# Fitting an antibody to a DUF3850 domain-containing protein

This site on a DUF3850 domain-containing protein poses a mixed chemical problem: acidic and basic side chains lie among aromatic rings and exposed backbone. A binder has to cover the nonpolar surfaces while finding partners for the polar groups it shields from water.

Target sequence: MQHDLKCHPNYFEALNDGSKTFECRYNDRDFKVGDELLLREYDSKQGYTARCIVMTVTYVLSEFIGLKDGYVILGVKHEPIDYF

Starting antibody Fv: VH: EVQLVESGGGLVQPGGSLRLSCAASGFDLSDHYMNWVRQAPGKGLEWVGEIFLFYRKPTTHYAESVKGRFTISRDDSKNSLYLQMNSLKTEDTAVYYCARLVPGYDGSDNDNDGSDPWGQGTTVTVSS VL: DIVMTQTPLSLSVTPGQPASISCKSSQSLVESDEFTDLNWVLQKPGQSPQRLIYEVSNRDSGVPDRFSGSGSGTDFTLKISRVEAEDVGVYYCMQDYEGYTFGQGTKLEIK

In silico complex, binder last:
Amino acid sequence: MQHDLKCHPNYFEALNDGSKTFECRYNDRDFKVGDELLLREYDSKQGYTARCIVMTVTYVLSEFIGLKDGYVILGVKHEPIDYF
Amino acid sequence: EVQLVESGGGLVQPGGSLRLSCAASGFDLSDHYMNWVRQAPGKGLEWVGEIFLFYRKPTTHYAESVKGRFTISRDDSKNSLYLQMNSLKTEDTAVYYCARLVPGYDGSDNDNDGSDPWGQGTTVTVSS
Amino acid sequence: DIVMTQTPLSLSVTPGQPASISCKSSQSLVESDEFTDLNWVLQKPGQSPQRLIYEVSNRDSGVPDRFSGSGSGTDFTLKISRVEAEDVGVYYCMQDYEGYTFGQGTKLEIK
Repeated sequence: MQHDLKCHPNYFEALNDGSKTFECRYNDRDFKVGDELLLREYDSKQGYTARCIVMTVTYVLSEFIGLKDGYVILGVKHEPIDYF
Repeated sequence: EVQLVESGGGLVQPGGSLRLSCAASGFDLSDHYMNWVRQAPGKGLEWVGEIFLFYRKPTTHYAESVKGRFTISRDDSKNSLYLQMNSLKTEDTAVYYCARLVPGYDGSDNDNDGSDPWGQGTTVTVSS
Repeated sequence: DIVMTQTPLSLSVTPGQPASISCKSSQSLVESDEFTDLNWVLQKPGQSPQRLIYEVSNRDSGVPDRFSGSGSGTDFTLKISRVEAEDVGVYYCMQDYEGYTFGQGTKLEIK
């Protein structure tokens, strides 16, 4: 299943260059391993930049003492990019 | 000035097809998420679908009510957006708008273009 | 699918008086980056729709400051502090949390 999410520009850059390999999200979407995240870069003052990336959920950390209730940490990897 | 102009509406019988066009000026379609929205007579707004570029590849999403029957496409050389409607039903009767539904940032002026444009709409009537 | 429910569906207001429109979503519109995916759109009579407010409370360019949005989670409100004749039309809330869904609309009329 693909989930459509806003992503702050600084997190977007870190995910895009590979230095950030996780997402911390409220689990209203019931995220599962194998789901895709369509991350749309979004600035809260300026709106969408129209950049986006697709990440695959590889792990779901839930019920951890350090997490705020209802939140999960998602391990993510880049989705393979179709050649253009 | 930022502008969207729809065309191609008309009267068609159930089961028929129509192709709507949306010409954009004042901005590049390739820099934005673009949408089709419809409004049945006397009713509210209903999202139809979106198109955007993912690594220069057109990517589309559709409302469940039109999935498999409608196709959104673009022609960047004409800065134009299209809605191909097949297997039309009477419940598809509506005014169809192309629009930028959500705020967009182009990186130029922080006033941006001031508003998210919607076209004037083009009317599709599906009746026997 | 996320259902957006507006109340009232119709509103008659004396010029200069306040107006308030409620929008409820069937689930939270809050994302983990504290974005809240709720927008307001106005369709004036005989015109195309136009966005007024994005991300709950941010007025679009050119929108008068008598319009304000508020709310959190599932409950949102659009307020007009002093209704003017030019404010007539149908107001829609719209979510962009998962796909796009509009509320039923609230028709604002002048008494």

HC and LC denote the binder's heavy and light chains, each numbered sequentially. All structures and outcomes here are computed, and none has been checked by experiment. Each mutant is built on and compared with the baseline, the best design so far.

## The LC loops and their HC neighbours

Problem: What follows from HC R56I + HC N110P + LC D33Q + LC D37E, spread over CDR-H2, CDR-H3 and CDR-L1?

Solution: Predicted affinity decreases, and the baseline stays. Originally, LC D37 forms a salt bridge with target K6, HC R56 rests against target F84, HC N110 grazes target Q46, and LC D33 has no lasting partner. The mutant cannot be placed reliably, so a disturbed salt bridge is only one possible cause.

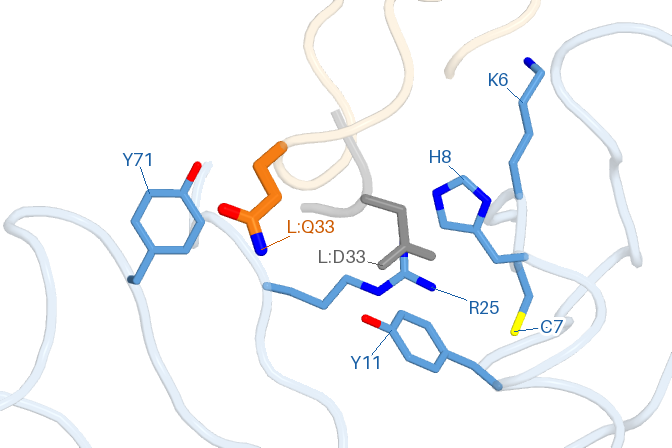
LC D33Q is overlaid on the earlier pose, with the old side chain gray, the new one orange and target residues, including K6, H8 and Y71, blue. Here and below, any dashes link polar atoms that lie close in one sampled model; the text follows the consensus of the predictions, so the two can differ.

Problem: How does HC D31A + HC R56F + LC D33G + LC Y97H fare?

Solution: Predicted affinity is about the same, and the swaps are not kept. In CDR-L3, histidine preserves tyrosine's packing and hydrogen bonds with target R29 and adds a bond to target D28. HC F56 loses target F84, while HC A31 and LC G33 only brush the surface. Gains and losses may cancel.

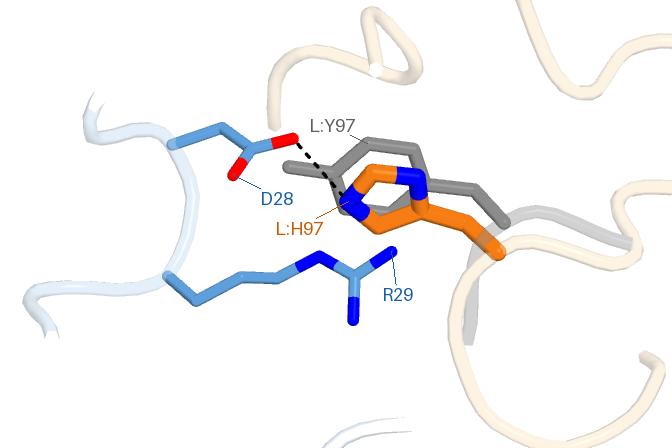
LC Y97H is shown with target D28 and R29.

Problem: What is the effect of HC Y105F + LC E31D + LC D37E + LC Y100R?

Solution: Predicted affinity decreases sharply, so the mutant is dropped. In the baseline, HC Y105 and LC E31 hydrogen-bond to the backbone of target Y48 and K6 respectively, while LC Y100 has no stable contact. No dependable new pose emerges. Shortening one acid and lengthening another could misalign both around target K6, but neither swap is isolated.

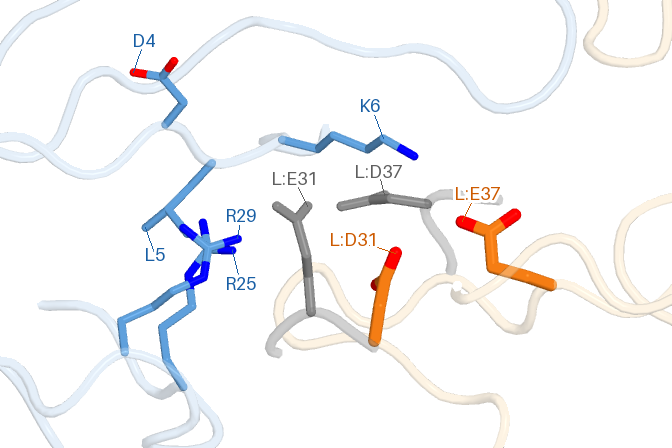
LC E31D + LC D37E appear with target D4, L5, K6, R25 and R29.

Problem: What happens with HC P103L + LC S32K, in CDR-H3 and CDR-L1?

Solution: The pair decreases predicted affinity and is set aside. HC P103 lies against target G47 and shares a backbone hydrogen bond with target Y48, whereas LC S32 has no regular partner. With the mutant's placement uncertain, contacts cannot identify the cause.

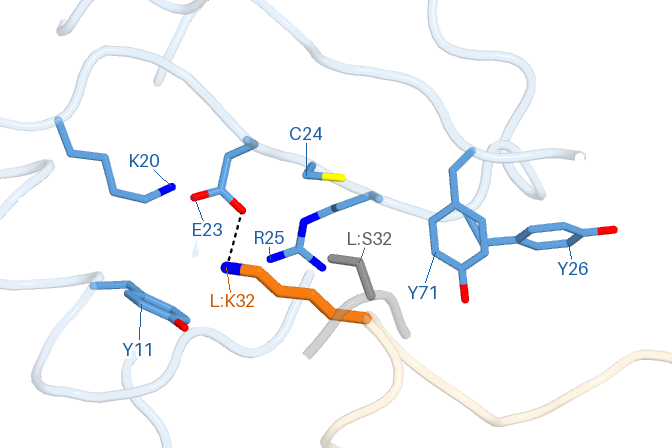
LC S32K is drawn with target residues including Y11, R25, Y26 and Y71.

## The base of CDR-H2

Problem: HC E50R + HC Y105T reverses a charge and removes a ring. What results?

Solution: Predicted affinity decreases, leaving the baseline in place. HC E50 forms a salt bridge with target R40, though it also lies near the like-charged target D4. Arginine could repel target R40, and threonine could lose tyrosine's packing on target Q46 and T49. No trustworthy pose confirms either idea.

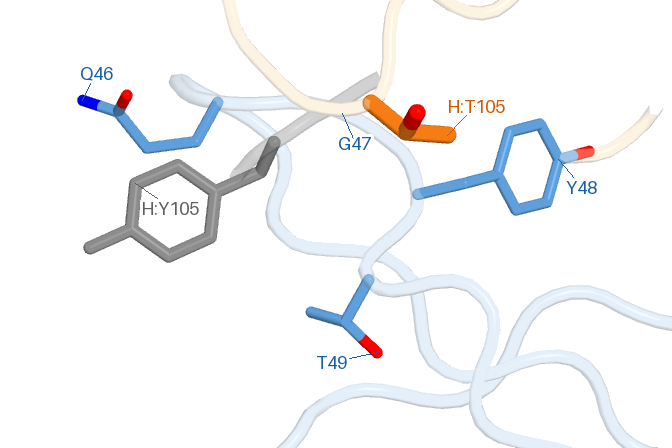
HC Y105T is overlaid on the earlier pose beside target Q46, G47, Y48 and T49.

Problem: How do the uncharged replacements HC E50T + LC N58Q compare?

Solution: They decrease predicted affinity and are discarded. The new pose is unresolved, but threonine cannot form the salt bridge to target R40, and LC N58 only skims target S44 beforehand. Both mutants lacking HC E50 suggest that this acid matters, although each carries a second swap.

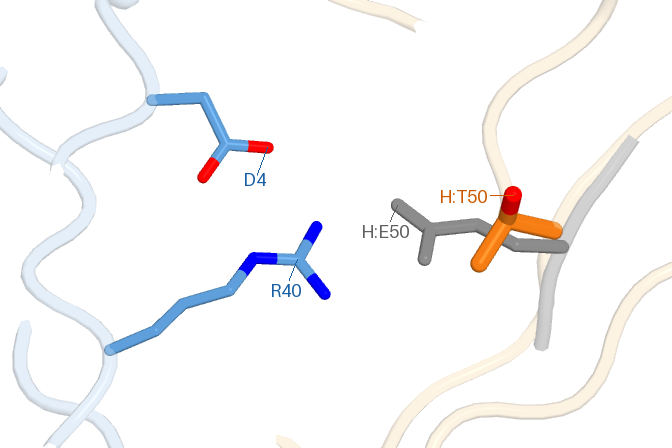
HC E50T is overlaid on the earlier pose near target D4 and R40.

## Around target R40, Y42 and Y48

Problem: What does HC G104V do in CDR-H3?

Solution: Predicted affinity holds roughly steady, and glycine stays. Its faint contacts with target Q46 and Y48 disappear in the mutant, as does the hydrogen bond from LC E55 to target Y42. Valine finds no consistent partner for its added bulk.

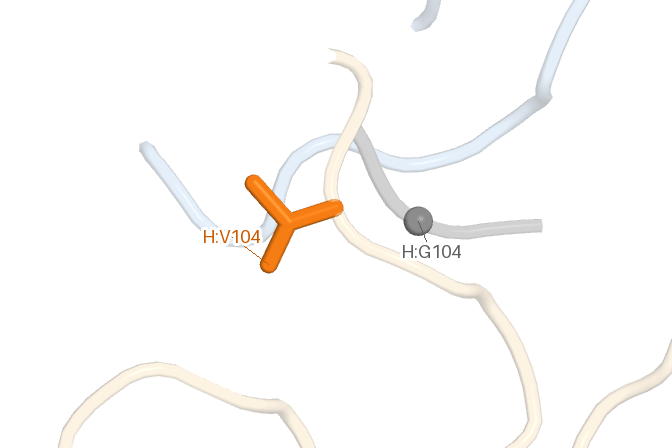
HC G104V is shown with the old binder laid onto the new pose and no target residue close enough to draw.

Problem: What comes of placing an amide in the same loop with HC V102Q?

Solution: Predicted affinity increases, and this mutant becomes the baseline. Glutamine lies against target Y48 as valine does. Elsewhere, the LC D33 backbone gains a hydrogen bond to target Y71, while bonds from HC P103 to target Y48 and LC E55 to target Y42 vanish. The swap earns the credit, but these contacts do not clearly explain why.

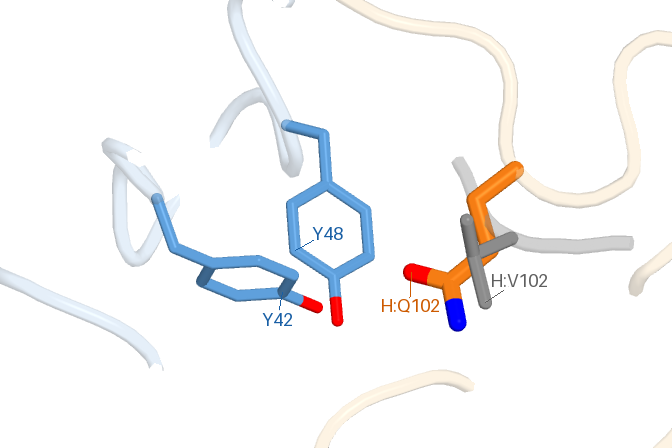
HC V102Q appears with target Y42 and Y48.

Problem: How does CDR-H2 respond to HC F52M?

Solution: Predicted affinity decreases, so phenylalanine remains. Methionine keeps the contacts with target R40 and C52 and also reaches target L38, but packing is lost between LC F35 and target C7 and between LC D37 and target K6. A flat, rigid ring may seat the binder better than a flexible chain.

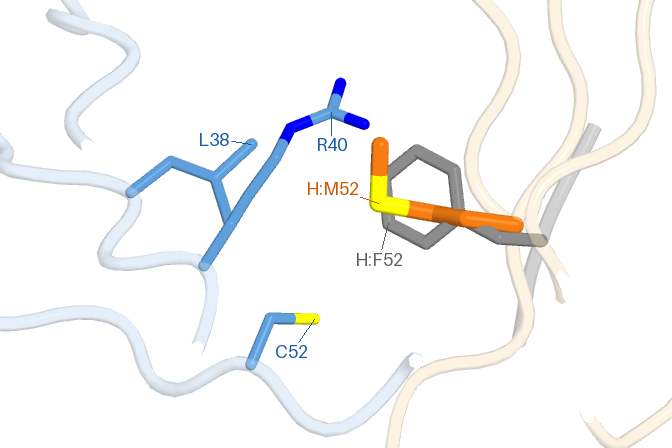
HC F52M is shown with target L38, R40 and C52.

Problem: What about HC Y33F + LC E55D, in CDR-H1 and CDR-L2?

Solution: A decrease in predicted affinity rules this pair out. Phenylalanine retains the ring's packing but lacks the hydroxyl, and the hydrogen bond to the target R51 backbone goes. LC D55 keeps the salt bridge to target K6 and adds a bond to target Y42. Target Y48 regains its bond with HC P103 but loses one with LC D96. The missing hydroxyl is a plausible, unisolated cause.

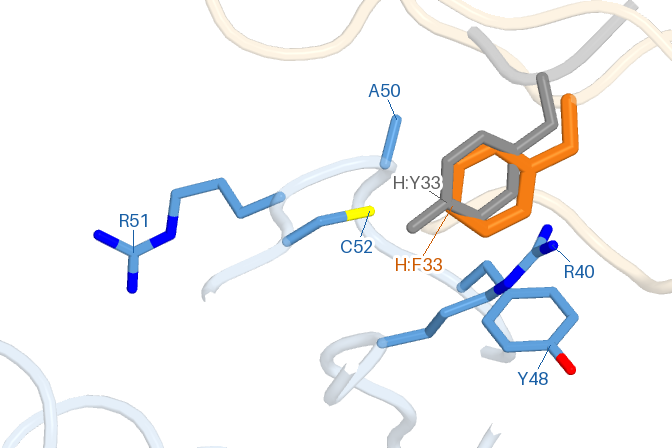
HC Y33F is drawn among target R40, Y48, A50, R51 and C52.

Problem: Where does HC D111R + LC F35Y, in CDR-H3 and CDR-L1, lead?

Solution: Predicted affinity decreases, and neither swap is retained. HC R111 loses aspartate's slight contact with target Q46. LC Y35 gains a hydrogen bond to the target Y42 backbone but leaves target C7 and H8. LC E55 trades its salt bridge with target K6 for hydrogen bonds to target Y42 and S44. A looser fit around that lysine may outweigh the new bonds.

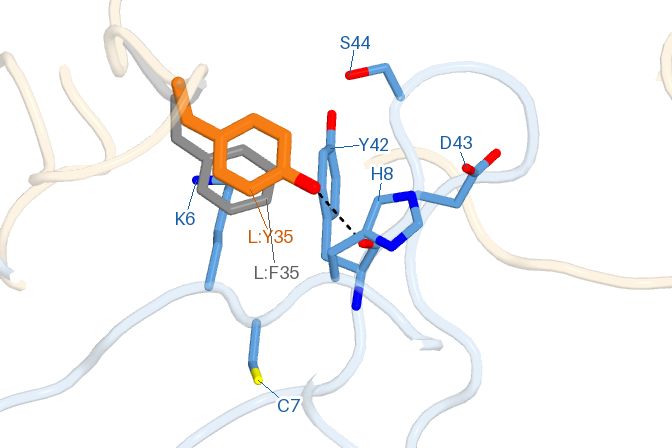
LC F35Y appears with target residues including K6, C7, H8 and Y42.

Problem: Does HC G114N, further along CDR-H3, make a difference?

Solution: Predicted affinity is essentially unchanged, and the baseline stands. Neither residue engages the target steadily, so the amide apparently has nothing to add.

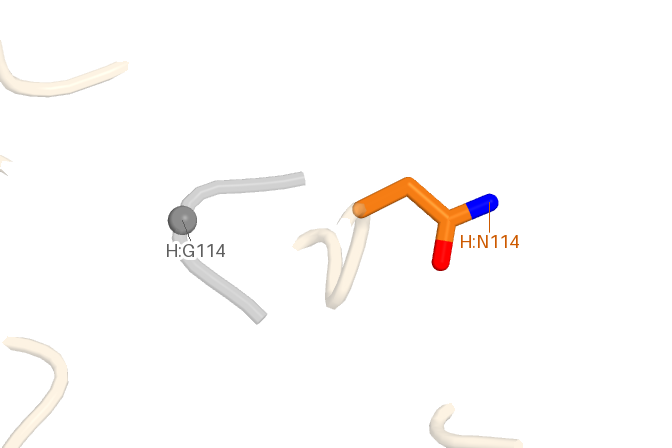
HC G114N is shown with the old binder superposed on the new pose and no target residue within drawing range.

Problem: What results from HC L53M + HC P103G + HC Y105R + LC Y54P, spanning CDR-H2, CDR-H3 and the LC framework?

Solution: Together they increase predicted affinity, and all enter the baseline. HC M53 and HC G103 touch the target only lightly, like their predecessors. HC R105 gives up tyrosine's packing on target Q46 and its backbone bond to target Y48, and LC P54 loses the bonds to the target S44 and K45 backbone.

The gains lie elsewhere. HC Q102 now pairs backbone to backbone with target Y48, LC E31 does likewise with target Y26, and LC V30 settles against that same Y26, although LC Y97 loses target D28. The binder may be reseating itself, but no single swap can claim the benefit.

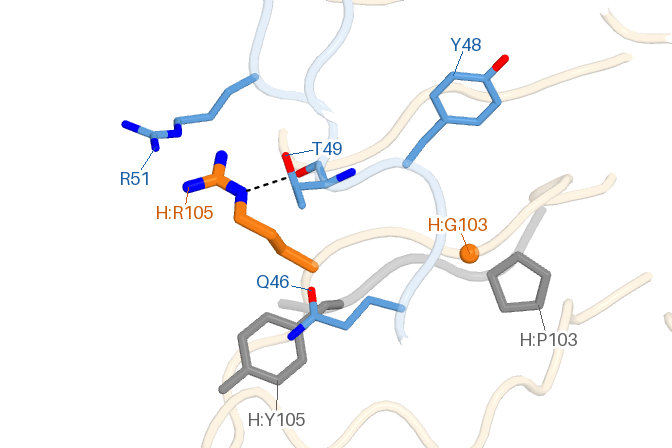
HC Y105R + HC P103G are shown with target Q46, Y48, T49 and R51.

## CDR-L1, CDR-L3 and the periphery

Problem: How does LC F35Y behave alone on this baseline?

Solution: Predicted affinity hardly moves, and phenylalanine stays. Tyrosine preserves the packing on target K6, C7, H8 and Y42 and adds hydrogen bonds to the backbone of the latter two. These may only repay the cost of taking the hydroxyl out of water.

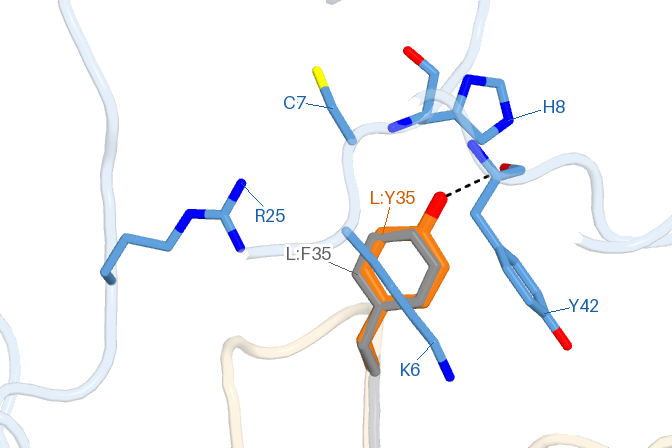
LC F35Y is drawn with target K6, C7, H8, R25 and Y42.

Problem: What does HC G114N do in the altered CDR-H3?

Solution: It leaves predicted affinity about level and is not adopted. The position still lacks a persistent target contact with either residue.

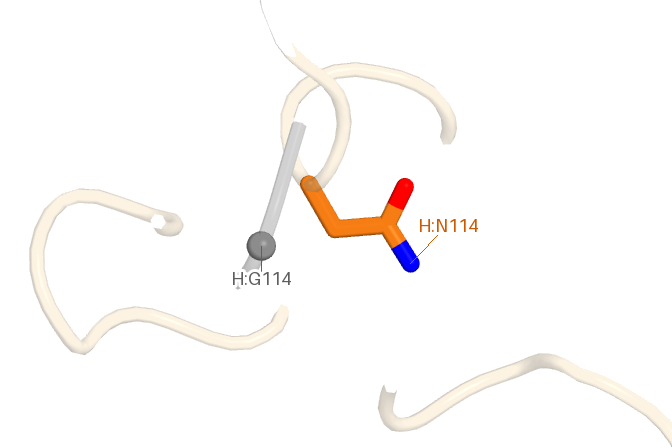
HC G114N appears with the old binder aligned to the new pose and no target residue near enough to show.

Problem: What is the outcome of LC Y97L + LC Y100P, both in CDR-L3?

Solution: Predicted affinity decreases, and the baseline is retained. Leucine still leans on target R29 but loses the hydrogen bonds to it. Proline drops a glancing contact with target Y48, and the LC D33 backbone bond to target Y71 disappears. Lost polar contacts or a constrained loop could be responsible.

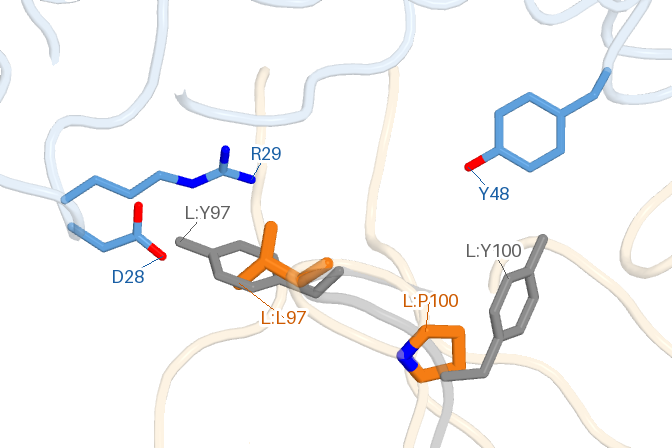
LC Y97L + LC Y100P are shown with target D28, R29 and Y48.

Problem: How does HC K57G + LC Y97K, in CDR-H2 and CDR-L3, turn out?

Solution: Predicted affinity increases, and both swaps are kept. Like leucine, LC K97 contacts target R29 without the hydrogen bonds, but it adds a salt bridge to target D28, which may outweigh the arginine's nearby positive charge. HC position 57 has no steady contact before or after, yet its neighbours shift. HC F54 moves from target I53 to L38, while HC Y55 takes up target I53 and bonds to the target V54 backbone. Either swap could drive the gain.

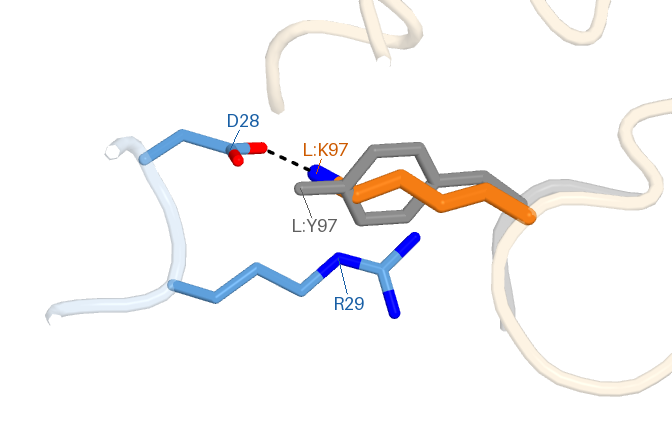
LC Y97K appears beside target D28 and R29.

## The whole interface

The best design carries HC L53M + HC K57G + HC V102Q + HC P103G + HC Y105R + LC Y54P + LC Y97K. Its predicted affinity is far above that of the start, and its interface is modelled with confidence.

Final sequence: VH: EVQLVESGGGLVQPGGSLRLSCAASGFDLSDHYMNWVRQAPGKGLEWVGEIFMFYRGPTTHYAESVKGRFTISRDDSKNSLYLQMNSLKTEDTAVYYCARLQGGRDGSDNDNDGSDPWGQGTTVTVSS VL: DIVMTQTPLSLSVTPGQPASISCKSSQSLVESDEFTDLNWVLQKPGQSPQRLIPEVSNRDSGVPDRFSGSGSGTDFTLKISRVEAEDVGVYYCMQDKEGYTFGQGTKLEIK

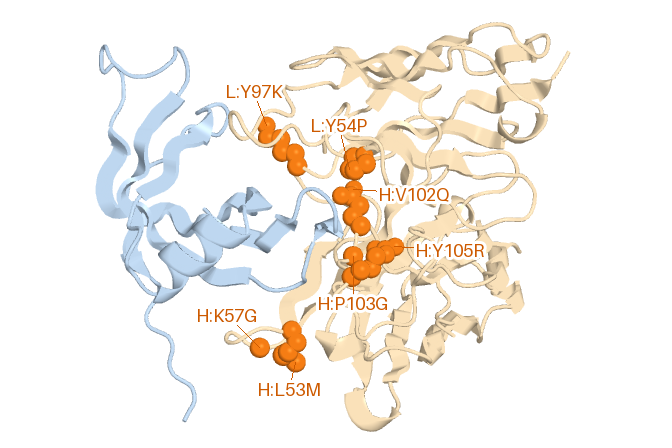
The whole final complex shows the target in pale blue, the binder in pale orange and side chains that differ from the start as orange spheres.

The predictions favor acids facing the target's basic residues: LC D37, E55 and D96 around target K6, HC E50 at target R40, and LC E31 at target R25 and R29. In return, LC K97 pairs with target D28. HC R56 pairs with target E36 and E79, though an earlier mutant tolerates its loss.

They also favor rings at HC Y33 and F52, against target R40, and at LC F35, against target K6 through H8 and Y42. Glutamine is preferred to valine at HC 102, beside target Y48, the only gain traced to a single swap.

The predictions disfavor methionine at HC 52. Less certainly, because the swaps come in groups, they argue against removing the acid at HC 50, resizing the acids at LC 31 and 37, dropping the hydroxyl at HC 33, or putting a purely nonpolar side chain at LC 97.